User: A loop glutamate sits beside a largely hydrophobic patch of strands on this target, a UPF0033 domain-containing protein from Rhodospirillales.

Target: MTRSAAYVPDFNVQEEPRIAVLDITTEKCPMTFVRTRLALDGLPPGGLLAVRLKGEEPLKNISRSARALGHTILSDVPQPDGSVVLTLRKKQETPAS

Starting nanobody, numbered sequentially along the chain: EVQLVESGGGLVQPGGSLRLSCAASGSSGVIYYPAWYRQAPGKGRELVAGITIGGGPRYADSVKGRFTISRDNAKNTLYLQMNSLRPEDTAVYYCAFSYISFSALRPTRYWGQGTLVTVSS

How do they meet?

Advisor: That glutamate, the target's Glu16, forms a salt bridge with binder Arg109. Binder Tyr32 and Tyr33 lie against the same loop, while Phe102 in CDR3 rests on the target's strands. All structures and outcomes here are computed, with no experimental confirmation.

User: What does G55I do, in CDR2?

Advisor: Predicted binding is far stronger. The glycine has no steady contact, whereas isoleucine reaches target Leu74 and Arg89, probably burying more nonpolar surface. The binder shifts, and its Ile53 moves from target Leu74 to Ser75. This candidate becomes the running best.

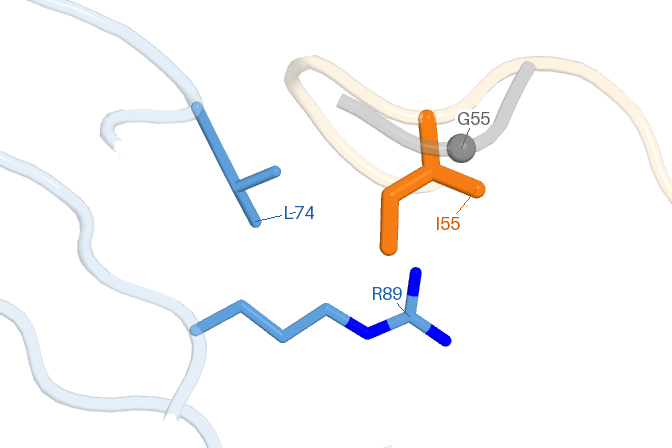
G55I by target Leu74 and Arg89, with the old side chain gray (overlaid on the new pose), the new one orange and target residues blue. Here and below, any dashes link polar atoms that lie close in one sampled model; the discussion ignores those that don't recur across predictions.

User: And Y32I+Y33N+F102Y?

Advisor: Predicted binding is much weaker, with no reliable placement of the binder. Both CDR1 tyrosines previously hydrogen-bond to the target's loop, and Phe102 covers a patch including target Val21, Ala50 and Val85. The loss cannot be pinned on one edit.

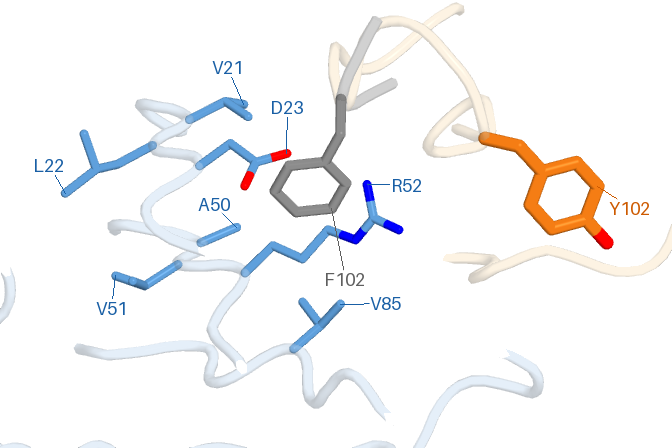
F102Y overlaid on the earlier pose, near target Val21, Arg52 and Val85.

User: What about G54V?

Advisor: It weakens predicted binding. Glycine only grazes target Leu74, and valine reaches target Leu48 and Arg89. However, binder Ile53 loses target Ser75 and binder Ile55 loses Leu74, suggesting that the added bulk displaces its neighbours.

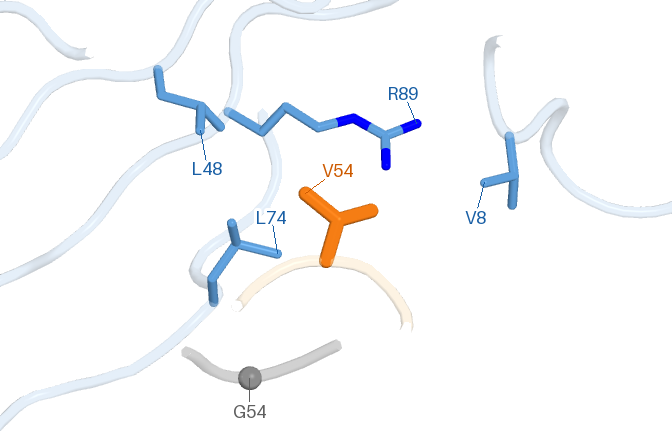
G54V near target Leu48, Leu74 and Arg89, with the old binder overlaid on the new pose.

User: How does R109T fare?

Advisor: Predicted binding is far weaker. The CDR3 arginine lies against target Phe11 and pairs with Glu16. Short, neutral threonine cannot make that salt bridge, which may be why no dependable pose emerges.

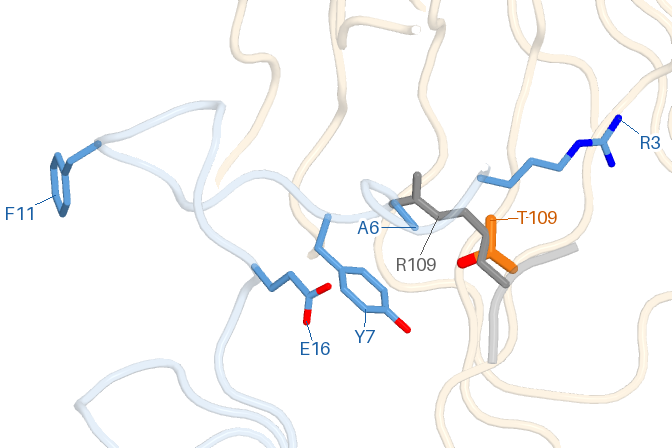
R109T near target Phe11 and Glu16.

User: And Y32K?

Advisor: Here predicted binding is much weaker, and the pose is uncertain. Tyrosine touches target Ile19 and hydrogen-bonds to Glu16 and the Pro17 backbone. Lysine's charge might seem to suit the glutamate, but apparently cannot replace the ring.

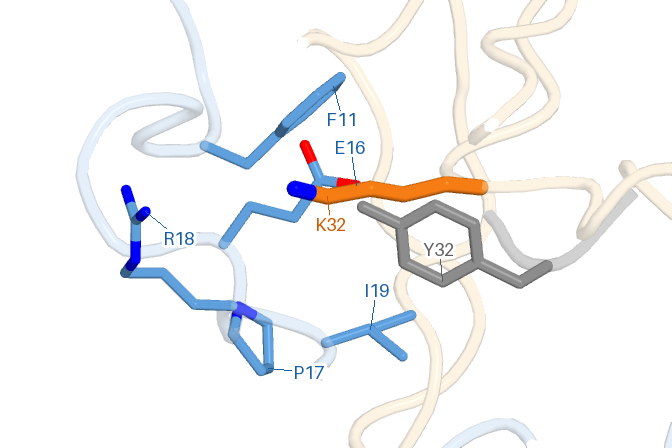
Y32K beside target Glu16, Pro17 and Ile19.

User: What happens with L105Y+T108L+R109D in CDR3?

Advisor: The candidate has far weaker predicted binding. Tyr105 presses on target Val21, which leucine only brushes, and position 108 still has no steady contact. Asp109 loses the salt bridge to target Glu16, and the binder shifts. Charge reversal is a plausible cause, though it is not isolated.

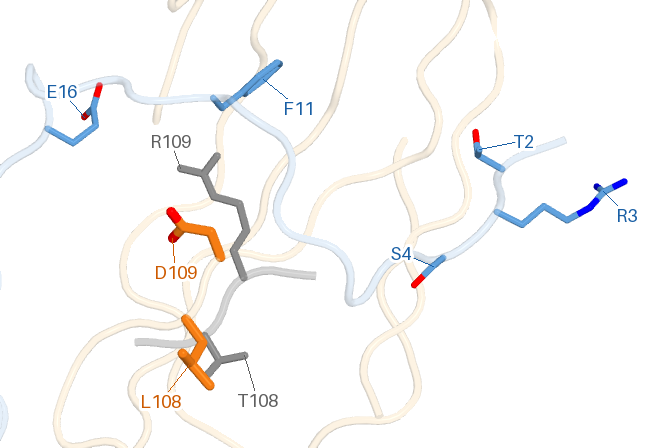
R109D and T108L near target Arg3, Phe11 and Glu16.

User: And T52Y+L105P+P107V?

Advisor: Predicted binding is weaker. Tyr52 keeps threonine's contact with target Pro17 and adds Phe11, while Pro105 meets target Val21. Val107, however, only skims target Ile19, where proline sits snugly. The pose moves and other contacts go, perhaps outweighing the gains.

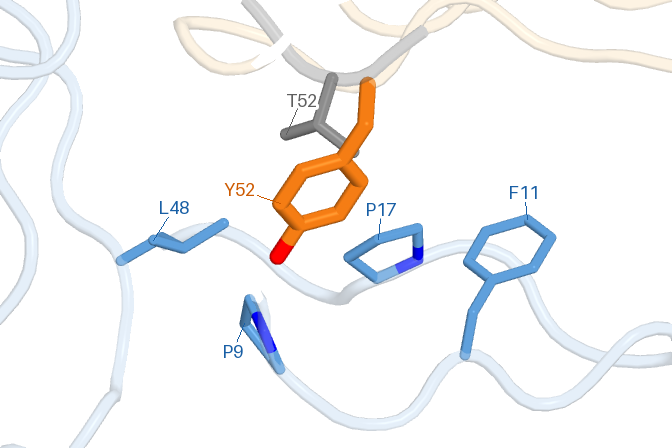
T52Y near target Phe11 and Pro17.

User: What of Y32F+T108Q+R109K?

Advisor: Predicted binding is stronger. Phe32 gives up tyrosine's hydrogen bonds and nestles against target Pro17, Arg18, Ile19 and Leu48. Lys109 keeps the salt bridge, and Gln108, like threonine, has no steady contact. As the pose shifts, binder Tyr37 replaces Ser98 in hydrogen-bonding to target Glu16. The edits share the credit and all enter the running best.

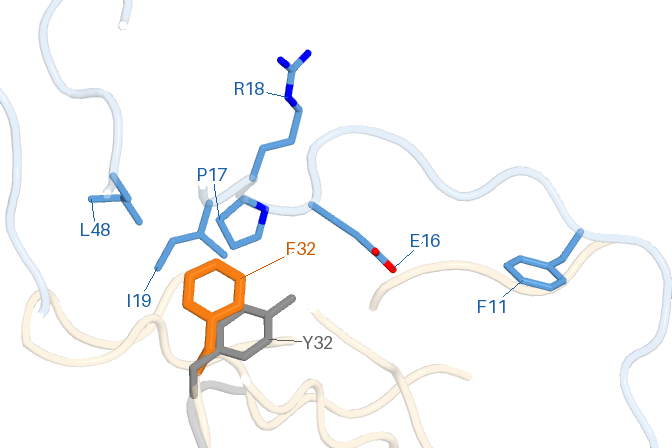
Y32F among target Pro17, Arg18, Ile19 and Leu48.

User: How about Y33R+L105R+K109Y?

Advisor: They leave predicted binding far weaker, with no trustworthy pose. The edits remove a ring from target Glu16 and Pro17, put a charge near target Val21 and take away Glu16's salt-bridge partner. Any of these could contribute.

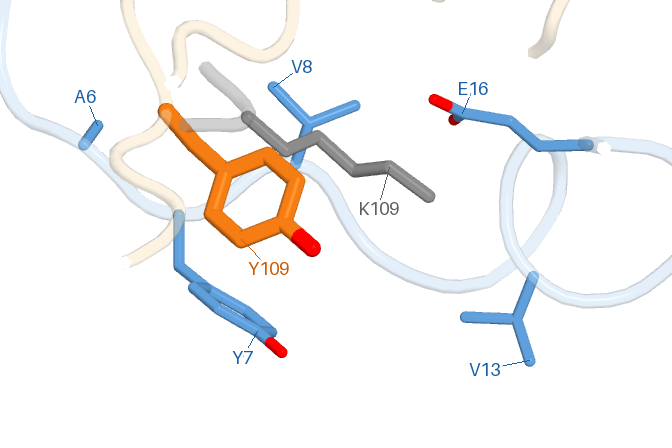
K109Y near target Val13 and Glu16.

User: And F32Y+I100W+F102P?

Advisor: Much weaker binding is predicted, and the binder finds no convincing position. Ile100 previously fits against target Ile19, Val21 and Ala50, where tryptophan may be too large, and proline cannot cover Phe102's broad patch. Tyr32 is tolerated in earlier designs, so the CDR3 edits seem likelier causes.

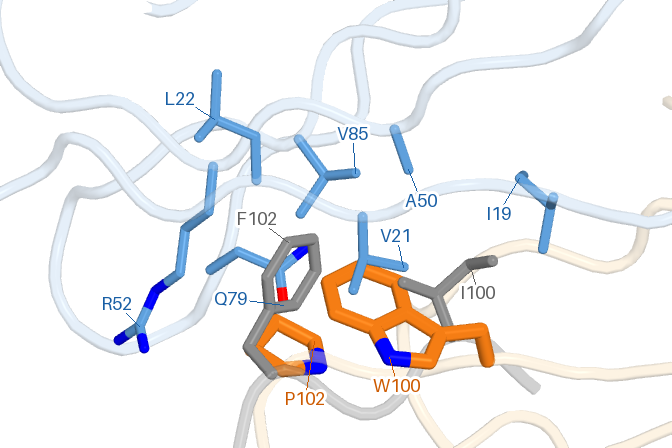
F102P and I100W near target Ile19, Val21, Ala50 and Val85.

User: What does F32I do alone?

Advisor: It makes predicted binding far weaker. Isoleucine keeps target Ile19 but loses Pro17, Arg18 and Leu48. The pose shifts, and binder Ile100 and Phe102 also lose contacts. Hydrophobicity alone seems insufficient without the ring's breadth.

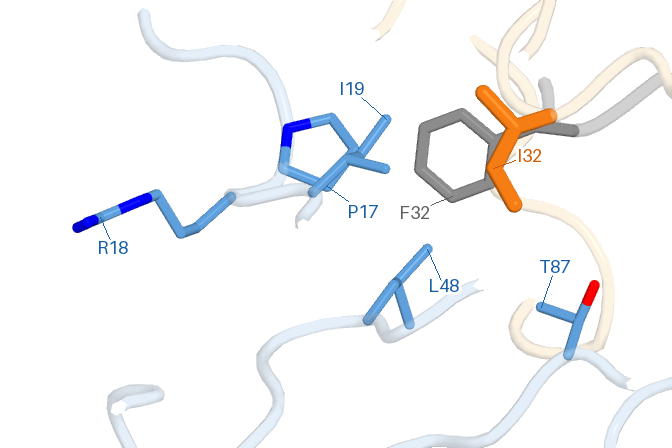
F32I near target Pro17, Arg18, Ile19 and Leu48.

User: And G54N?

Advisor: Predicted binding is weaker. Asparagine reaches target Leu48, beyond glycine's light touch on Leu74, but binder Ile53 again leaves target Ser75 and binder Ile55 leaves Leu74. Polar and nonpolar side chains do the same here, which points to size or backbone flexibility.

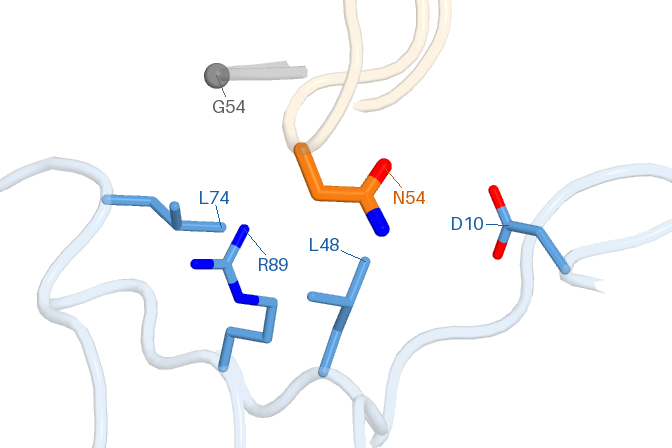
G54N near target Leu48 and Leu74, with the old binder overlaid on the new pose.

User: What about S98Q, in CDR3?

Advisor: Stronger binding is predicted, and the edit joins the running best. Serine by now has no steady contact, and the longer glutamine just reaches target Glu16. So faint a contact does not clearly explain the gain.

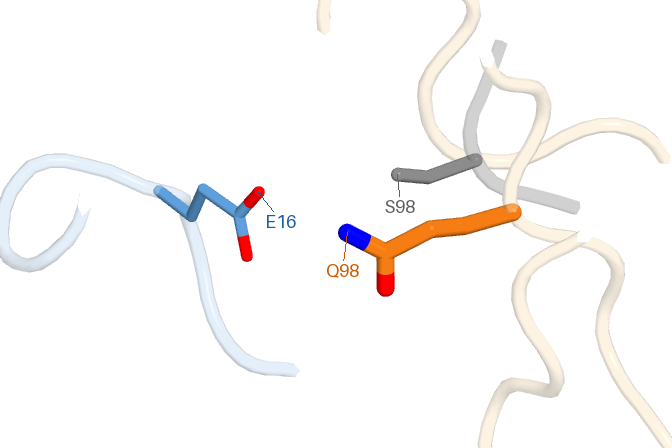
S98Q beside target Glu16.

User: And R106K?

Advisor: Predicted binding is essentially unchanged. Both side chains are positive and only brush target Val21, so the swap probably alters little. The running best keeps arginine.

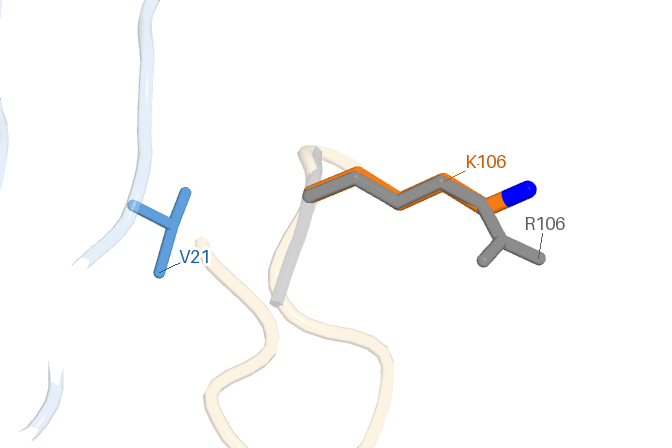
R106K near target Val21.

User: What does Q108T do?

Advisor: Restoring threonine makes predicted binding far weaker. Neither residue steadily touches the target, yet binder Phe32 loses target Arg18 and Leu48. Glutamine may support the binding shape indirectly, though the contacts do not show how.

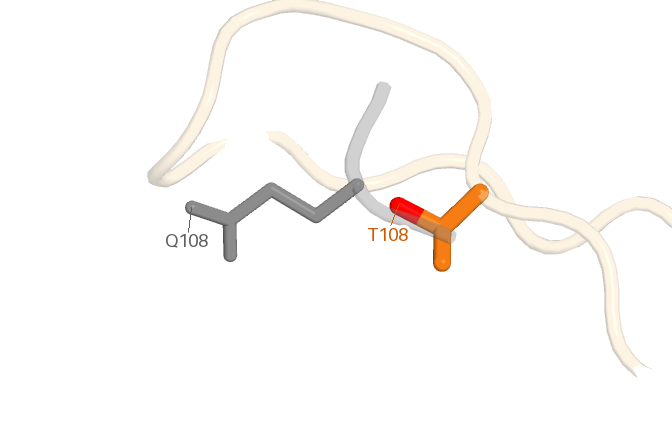
Q108T, with no target residue close enough to draw.

User: And F32M+G54D+F102V?

Advisor: Predicted binding is much weaker, without a reliable pose. The candidate removes the rings lying on the target's loop and strands, and adds an acidic side chain near target Leu74. Their separate effects are unknown.

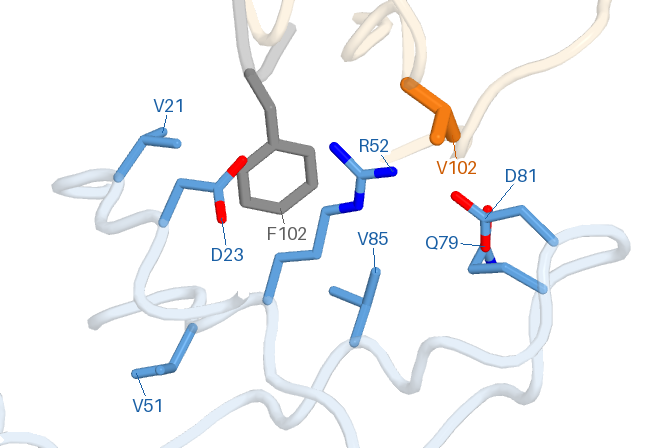
F102V overlaid on the earlier pose, near target Val21, Arg52 and Val85.

User: Which design comes out best overall?

Advisor: The one carrying Y32F+G55I+S98Q+T108Q+R109K. Its predicted binding is far stronger than the starting nanobody's, and its interface is confidently modelled.

Final sequence: EVQLVESGGGLVQPGGSLRLSCAASGSSGVIFYPAWYRQAPGKGRELVAGITIGIGPRYADSVKGRFTISRDNAKNTLYLQMNSLRPEDTAVYYCAFQYISFSALRPQKYWGQGTLVTVSS

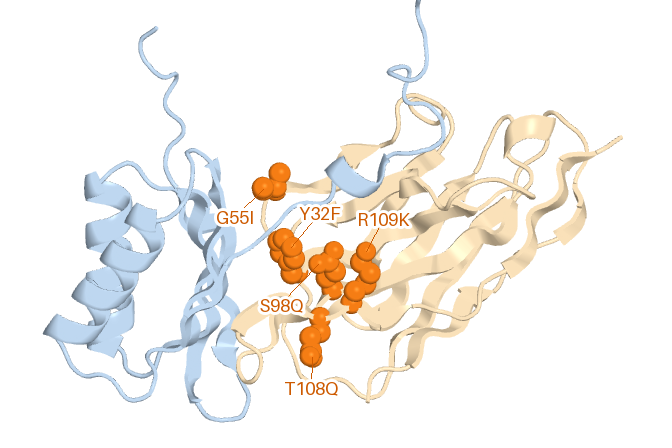
The final complex, with the target pale blue, the binder pale orange and side chains that differ from the start as orange spheres.

User: So what does this target want from a binder?

Advisor: The predictions favor a long, positive side chain at binder position 109 to pair with target Glu16, with binder Tyr37 hydrogen-bonding alongside. They favor an aromatic ring at binder 32 against target Pro17 and Ile19, and isoleucine at binder 55 on target Leu74, preceded by glycine at 54.

Binder Ile100 and Phe102 cover the hydrophobic strands around target Val21. They look worth keeping, although they are only ever changed alongside other positions. Glutamine is favored at binder 98 and 108 despite little or no direct contact, while 106 accepts arginine or lysine.

The predictions disfavor losing the ring at binder 32, a neutral or acidic residue at 109, added bulk at 54 and threonine at 108 in this design.